# Designing a minibinder for a Methanothrix DUF4258 protein

The target was a DUF4258 domain-containing protein from Methanothrix, and the sequence used here may represent just one domain of it.

Target sequence: MSESPCPFSLQESLFGFKRSPFMPEELIRAMRSLILQGRIAFTDHARIRMFERCIESNAVIDLILKGEIIERYTESTPCPSALILGPIENHACHVVAALCRDRVKIITVYWPDEEEWLDSRKRRCK

Starting design, a 91-residue minibinder: QLSKARLDRAAEVLLQAFELPDKPDPEAQQRILELDEEAEEEEAAGGGKSNLDRLLDAAKQPPGSEEVREVWRRLAAKEDVFDLMYRRALQ

Folding the sequences together gives this model.
Amino acid sequence: MSESPCPFSLQESLFGFKRSPFMPEELIRAMRSLILQGRIAFTDHARIRMFERCIESNAVIDLILKGEIIERYTESTPCPSALILGPIENHACHVVAALCRDRVKIITVYWPDEEEWLDSRKRRCK
Amino acid sequence: QLSKARLDRAAEVLLQAFELPDKPDPEAQQRILELDEEAEEEEAAGGGKSNLDRLLDAAKQPPGSEEVREVWRRLAAKEDVFDLMYRRALQ
Repeated sequence: MSESPCPFSLQESLFGFKRSPFMPEELIRAMRSLILQGRIAFTDHARIRMFERCIESNAVIDLILKGEIIERYTESTPCPSALILGPIENHACHVVAALCRDRVKIITVYWPDEEEWLDSRKRRCK
Repeated sequence: QLSKARLDRAAEVLLQAFELPDKPDPEAQQRILELDEEAEEEEAAGGGKSNLDRLLDAAKQPPGSEEVREVWRRLAAKEDVFDLMYRRALQ
């Protein structure tokens, strides 16, 4: 980790994909753009969870293309990530995806718990 | 084709990834990404395989070596999902 933000320059922008956190609309658009180019990867964690839940890759892709970001995790490094809500087989589902340099990475996929989420959308207090 | 050492490493990392929370907070999310990136760095050819892919591909190789069966037995002893994944890969 470099302490100097330093030599903020054209070279840094050439090598880095350092960007200010996106506005939610920009983040989802960037994710969708990469997905439409086939630039999507599933982490092993996500794949195992999807296997457990009988969720297919195409369903996750559709969810991101049609769903909405309900939380952003802009402090994630190296890639900002988001929690995306959408339906899979008529049930509300959560997908956590990261916008990495050259692709979207699916971190996990799960069915939101009513005890933790109001209408699958807002974290319950306490 | 993978050596025993490579199979054992792949299984170890896969278990570390699975042990992270089902619904990870941002710190766990970062850890999941780090484990995946380590697996990509281990692949000699660009666009490297994940550790799950290495283990699944090894299971599909005819005839499966005892080393591969042993690694999958250890995974299945930890979590039932791995037994199901292994059996699916053999079909």

The site on the target combined a helical face, several strands and nearby loops. The helical face mixed hydrophobic I48 and F51 with polar and charged residues, including D44, H45, R47, R49, E52 and R53. The strands contributed Y73, V96, R103, K105, I107, T108 and Y110, while the loops added residues such as T43, T77, W117 and R123.

All structures and binding outcomes here were computed, and none was measured. In each round, a script made a replacement in the current lead, the best design up to that point, and the variant was compared with that lead.

## Round 1: Q30→R

Q30→R, in the binder's second helix, was predicted to be neutral. Glutamine had rested against the target's T77 and hydrogen-bonded to it, whereas arginine only grazed that residue. Elsewhere, the binder's P24 picked up contacts with the target's W117 and R123. Either these made up the difference or the glutamine contact had mattered little. The starting design remained the current lead.

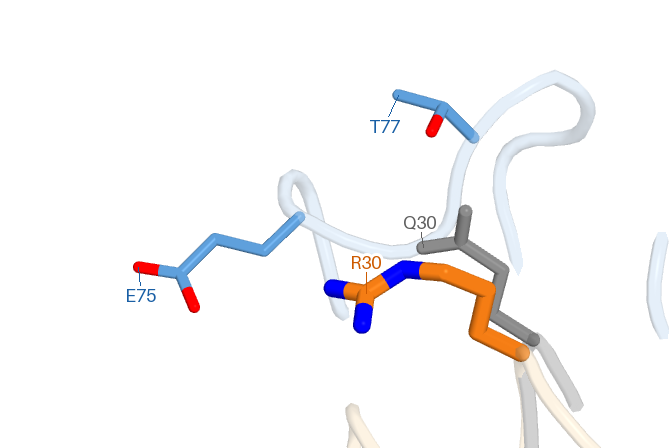
Q30→R near the target's E75 and T77, with the old side chain in gray, the new one in orange and target residues in blue. In every panel, a dashed line is a polar contact in that particular model; the text follows the consensus of the predictions, so the two can differ.

## Round 2: E40→K

E40→K was expected to reduce affinity sharply and was discarded. The glutamate, also in the second helix, had formed a salt bridge with the target's R103. Lysine gave that up and placed a positive charge near the target's K105. A new salt bridge from the binder's E37 to K105 did not rescue the design, which suggested that this basic patch tolerated an added positive charge poorly.

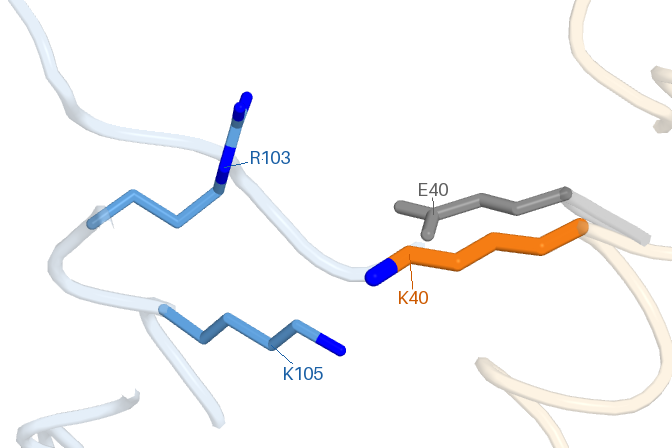
E40→K beside the target's R103 and K105.

## Round 3: L52→F

With L52→F, in the binder's third helix, the design came out behind in the prediction. Leucine had nestled against the target's D44 and R47 while its backbone hydrogen-bonded to D44. Phenylalanine touched the target's R47 and I48 instead, and the bonds to D44 from both this position and the binder's S50 disappeared. The larger ring probably disturbed the fit around D44, so leucine stayed.

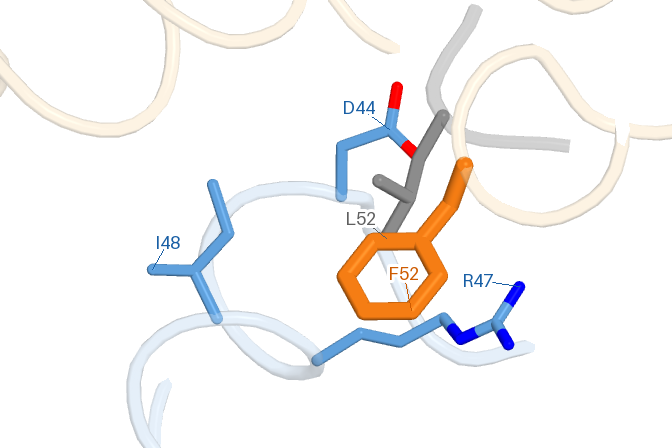
L52→F with the target's D44, R47 and I48.

## Round 4: L52→N

L52→N was predicted to be strongly deleterious and was also rejected. The variant could not be placed reliably on the target, so there were no new contacts to inspect. Asparagine is polar and offers less nonpolar surface than leucine. Together with the phenylalanine result, this pointed to a position that needed both hydrophobic character and the appropriate shape.

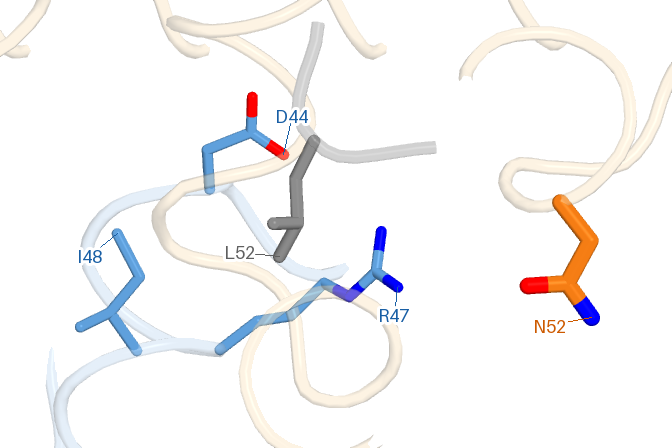
L52→N, overlaid on the earlier design's pose, near the target's D44, R47 and I48.

## Round 5: L20→I

L20→I, in the loop after the binder's first helix, was predicted to impair binding and was not kept. Leucine had reached the target's R49 through a backbone hydrogen bond. Isoleucine leaned on the target's H45 instead, and the binder's F18 also lost its backbone bond to R49. Isoleucine branches closer to the main chain, which may have altered the loop's preferred shape.

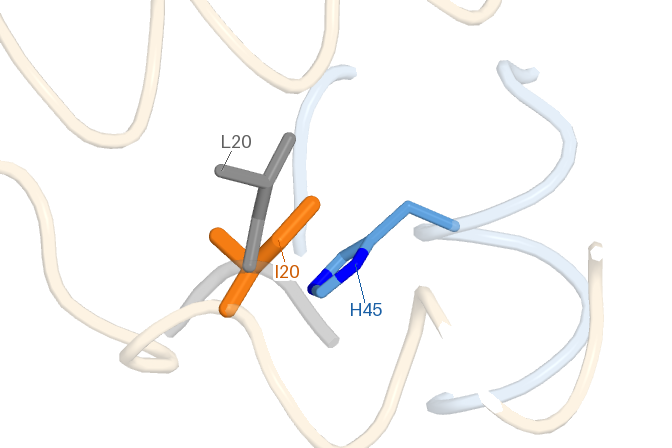
L20→I next to the target's H45.

## Round 6: I32→A

I32→A left predicted binding essentially unchanged, and the current lead stood. From the second helix, isoleucine had contacted the target's T43, H45 and I107, while alanine merely brushed T43 and I107. That packing was apparently dispensable. The salt bridge from the binder's E40 to the target's R103 vanished too, hinting that the cost in round 2 went beyond the loss of that bridge.

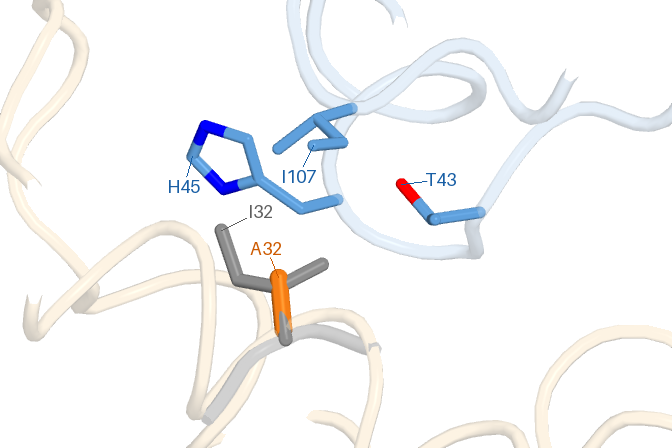
I32→A among the target's T43, H45 and I107.

## Round 7: N51→H

The prediction for N51→H, in the third helix, was neutral, so asparagine was retained. Both residues hydrogen-bonded to the target's D44 through their backbone. A main-chain contact can survive a change of side chain as long as the local shape holds, which probably explained the tolerance.

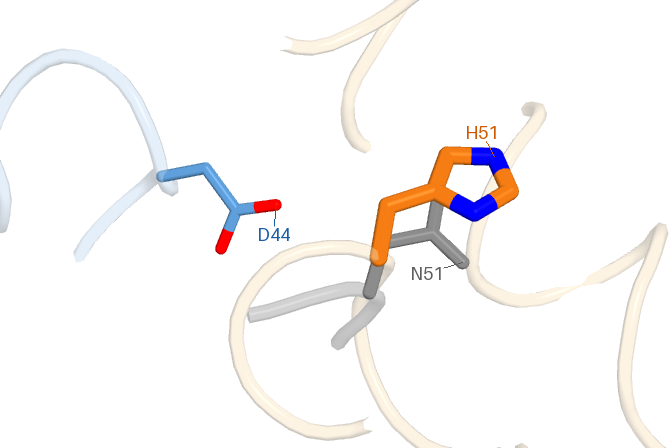
N51→H beside the target's D44.

## Round 8: M85→K

M85→K came out far behind in the prediction and was dropped. Methionine, in the binder's fifth helix, had lain across the target's I48 and F51. Lysine made no lasting contact, and the binder's S50 and N51 lost their hydrogen bonds to the target's D44. Although similar in length, lysine ends in a charge and was presumably a poor partner for this hydrophobic patch.

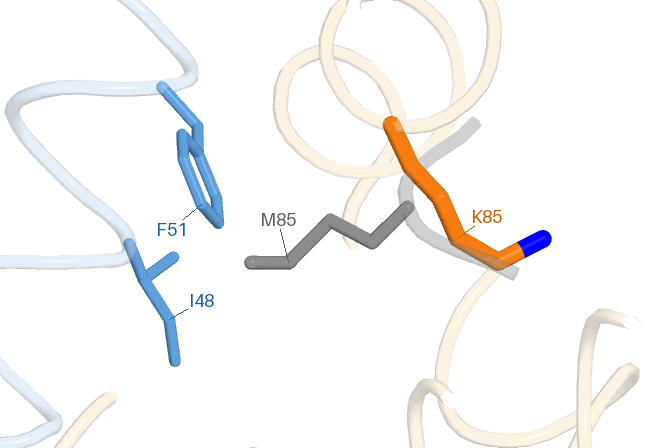
M85→K facing the target's I48 and F51.

## Round 9: M85→L

M85→L was predicted to impair binding severely, so methionine stayed. Leucine also failed to hold the contacts with the target's I48 and F51, and the binder's L14 and S50 lost contacts with the target's D44. Hydrophobicity alone was therefore insufficient. The two variants suggested that the patch needed methionine's combination of reach, flexibility and a nonpolar tip.

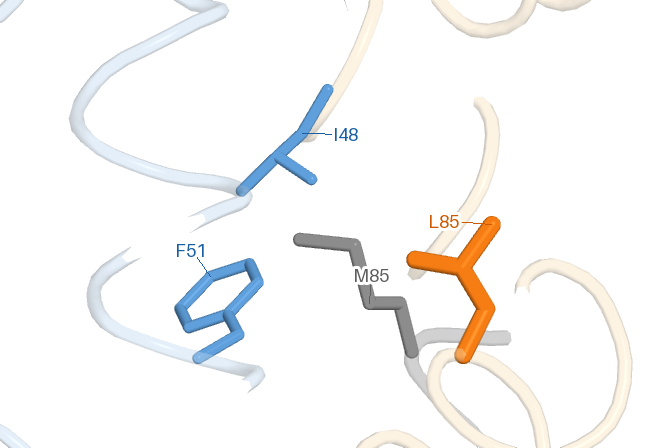
M85→L facing the target's I48 and F51.

## Round 10: L20→N

L20→N was expected to cause a large drop in affinity and was set aside. No dependable binding arrangement emerged. Leucine's backbone bond to the target's R49 was an unlikely explanation, since the neutral variants of rounds 1 and 6 had lost it too. With both isoleucine and asparagine disfavored, leucine's shape and nonpolar bulk may have supported the loop itself.

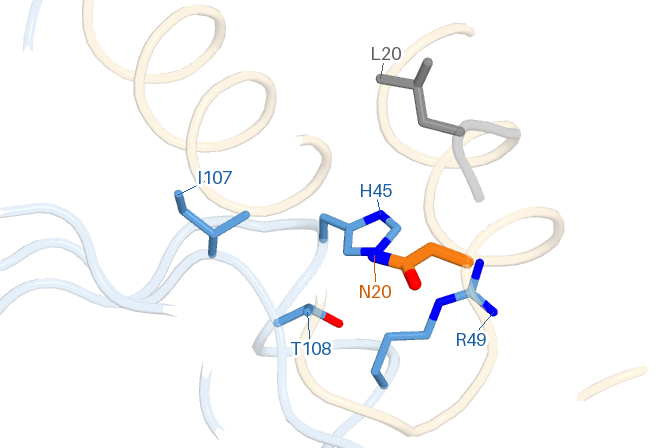
L20→N, superimposed on the earlier design's pose, with the target's H45, R49, I107 and T108.

## Round 11: D36→L

D36→L, in the second helix, was predicted to be highly deleterious and was not adopted. Aspartate had touched the target's T43 and hydrogen-bonded to the backbone of its D44, despite lying near that residue's negative charge. Leucine removed the like-charge pairing, but the complex could no longer be modeled with confidence. A small polar side chain seemed to suit this spot better than a bulkier hydrophobic one.

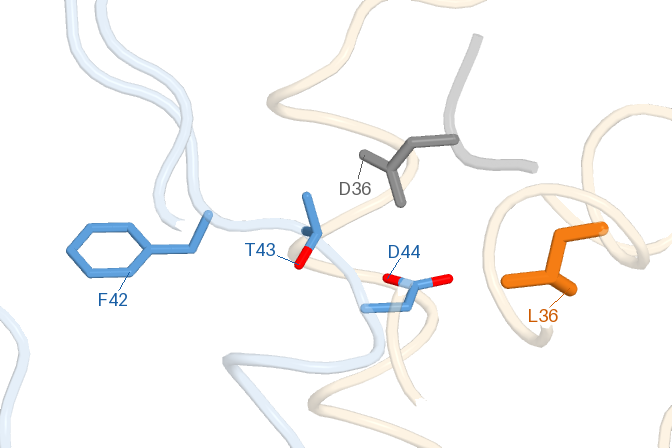
D36→L, overlaid on the earlier design's pose, near the target's F42, T43 and D44.

## Round 12: L14→K

After L14→K, in the first helix, the design fell well behind in the prediction, and leucine was kept. Leucine had contacted both D44 and I48 of the target. Lysine still touched D44 and even formed a salt bridge with it, but lost I48, while the binder's S50 lost its hydrogen bonds to the target's D44 and R47. The new charge pair apparently could not repay the lost packing and disrupted neighboring bonds.

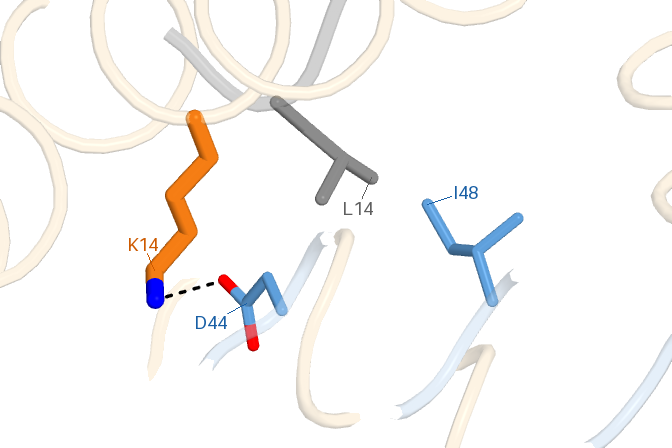
L14→K with the target's D44 and I48.

## Round 13: F18→Y

F18→Y was predicted to improve binding, and the variant became the current lead. Phenylalanine, in the first helix, had sat against the target's I48 and R49, with a backbone hydrogen bond to R49. Tyrosine preserved all of this, extended the packing to the target's E52 and added hydrogen bonds to R49 and E52. The binder's L20 again lost its backbone bond to R49. Tyrosine probably suited this boundary between nonpolar and charged surface because it kept the ring while adding a hydroxyl.

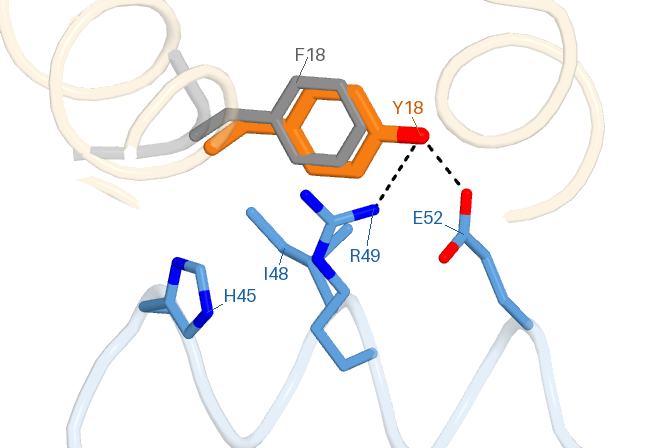
F18→Y among the target's H45, I48, R49 and E52.

## Round 14: L14→H

L14→H, made on the lead carrying Y18, was expected to reduce affinity greatly and was rejected. Where leucine had fitted against the target's D44 and I48, histidine yielded no trustworthy model of the complex. Like lysine, it is more polar than leucine and differently shaped, reinforcing the inference that this position favored aliphatic packing.

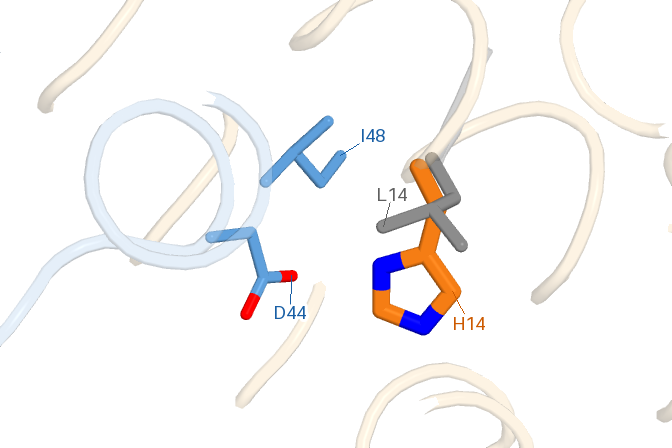
L14→H near the target's D44 and I48.

## Round 15: P24→A

P24→A, in the loop before the second helix, was predicted to be neutral and was not carried forward. In the current lead, proline touched the target's Y73, L83 and Y110. Alanine kept the L83 contact and made backbone hydrogen bonds to the target's Y110 and R123. Unlike proline, alanine has a backbone NH to donate, and the new bonds may have offset the lost packing.

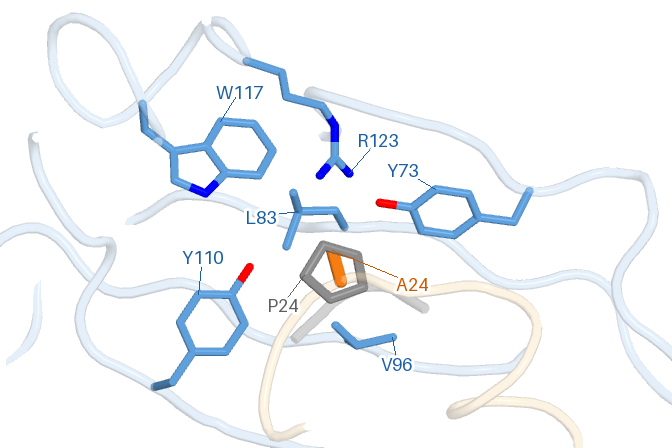
P24→A with the target's Y73, L83, V96, Y110, W117 and R123.

## Round 16: K60→R

K60→R made no appreciable difference to predicted affinity, leaving the current lead in place. Neither side chain at this third-helix position made a persistent contact with the target. The replacement also preserved the positive charge, so there was little reason for the interface to respond.

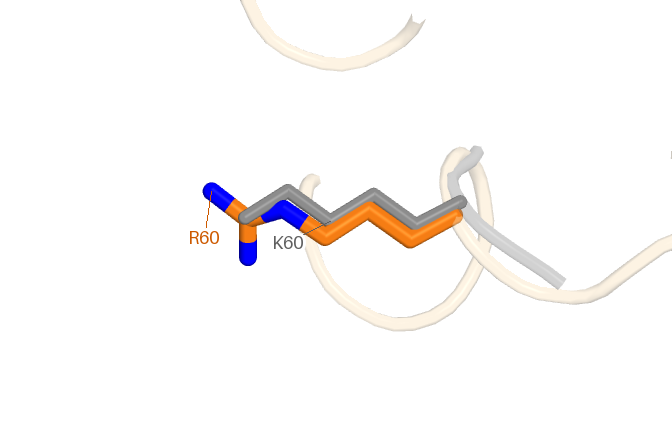
K60→R, with no target residue close enough to be shown.

## Round 17: L35→H

L35→H came out ahead in the prediction and joined Y18 in the new current lead. Neither leucine nor histidine at this second-helix position engaged the target steadily, so direct contacts did not explain the gain.

The surrounding interface did change. The binder's P24, P26 and E34 gained contacts with the target's R123, Y73 and T77, respectively. Meanwhile, the binder's K23, P24 and Q29 lost contacts with the target's E116, Y73 and S81. Histidine may have subtly changed how the helix and preceding loop settled, though the cause remained uncertain.

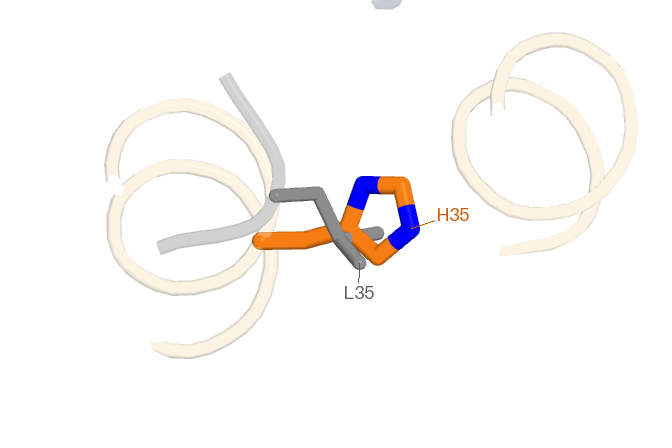
L35→H, with no target residue near enough to be drawn.

## Round 18: D22→S

D22→S was predicted to impair binding substantially and was discarded. In the current lead, this loop aspartate formed salt bridges with the target's R49 and R53, hydrogen-bonded to its H45 and T108, and lay against H45 and R49. Serine made only hydrogen bonds to R49. The binder also shifted on the target, and its Y18 lost both the I48 contact and the E52 hydrogen bond. The carboxylate had probably anchored the loop in a way a short, neutral hydroxyl could not.

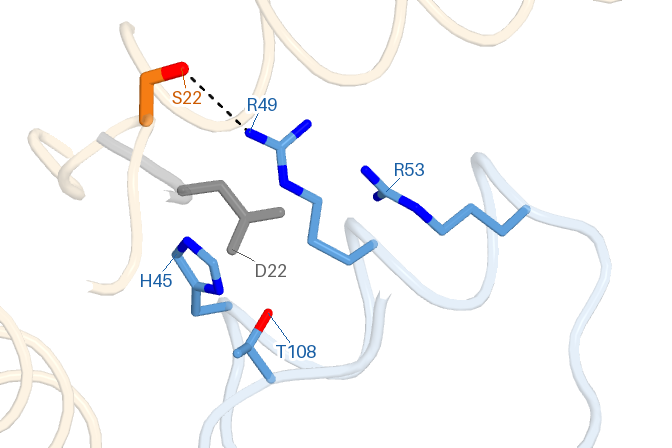
D22→S among the target's H45, R49, R53 and T108.

## Round 19: Y18→P

Y18→P was predicted to be severely deleterious, so tyrosine stayed. The variant had no reliably modeled position on the target. Proline lacks the aromatic ring and hydroxyl with which tyrosine had engaged the target's I48, R49 and E52, and it can distort a helix. Any of these changes could have contributed.

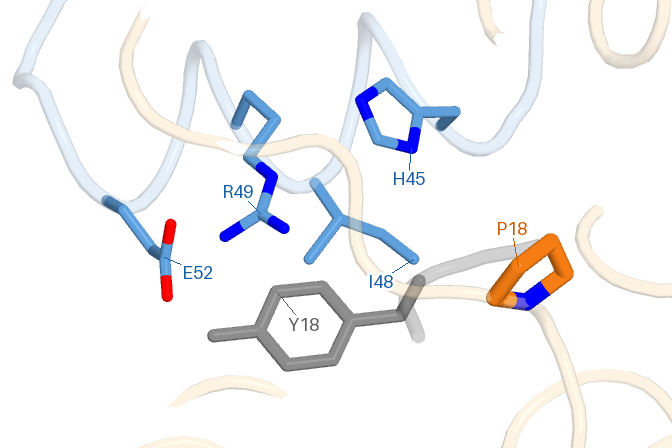
Y18→P, superimposed on the earlier design's pose, with the target's H45, I48, R49 and E52.

## The final design

The best design overall carried F18→Y + L35→H. It came out far ahead of the starting design in the prediction, with a confidently modeled interface.

Final sequence: QLSKARLDRAAEVLLQAYELPDKPDPEAQQRILEHDEEAEEEEAAGGGKSNLDRLLDAAKQPPGSEEVREVWRRLAAKEDVFDLMYRRALQ

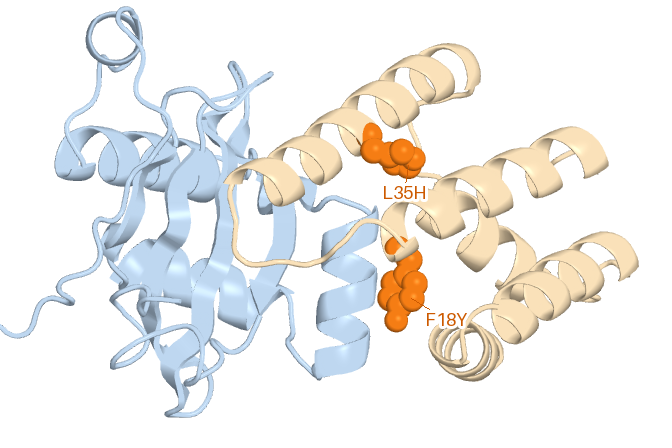
The final complex, with the target in pale blue, the binder in pale orange and side chains that differ from the start as orange spheres.

## What this target wants from a binder

The predictions favored closely fitted hydrophobic side chains along the target's helical face. On the binder, that meant leucine at 14 against the target's D44 and I48, leucine at 52 against D44 and R47, and methionine at 85 across I48 and F51. The binder's V81, F82, L84 and R88 also covered the I48 and F51 patch, though they were not varied. At binder position 18, tyrosine was preferred, combining ring packing with hydrogen bonds to the target's R49 and E52.

Around this core, the models favored acidic residues opposite the target's basic ones: binder D22 against R49 and R53, D36 near K105, and E40 against R103 and K105. Leucine at binder position 20 and histidine at 35 were also preferred, probably for indirect reasons. Binder positions 24, 30, 32, 51 and 60 each tolerated the replacement tried.

The predictions argued against polar or charged replacements at the binder's hydrophobic anchors, proline at 18, a positive charge at 40, and trading the aspartates at 22 and 36 for serine or leucine. Even hydrophobic swaps at 20, 52 and 85 were disfavored, suggesting that shape mattered at those positions along with chemistry.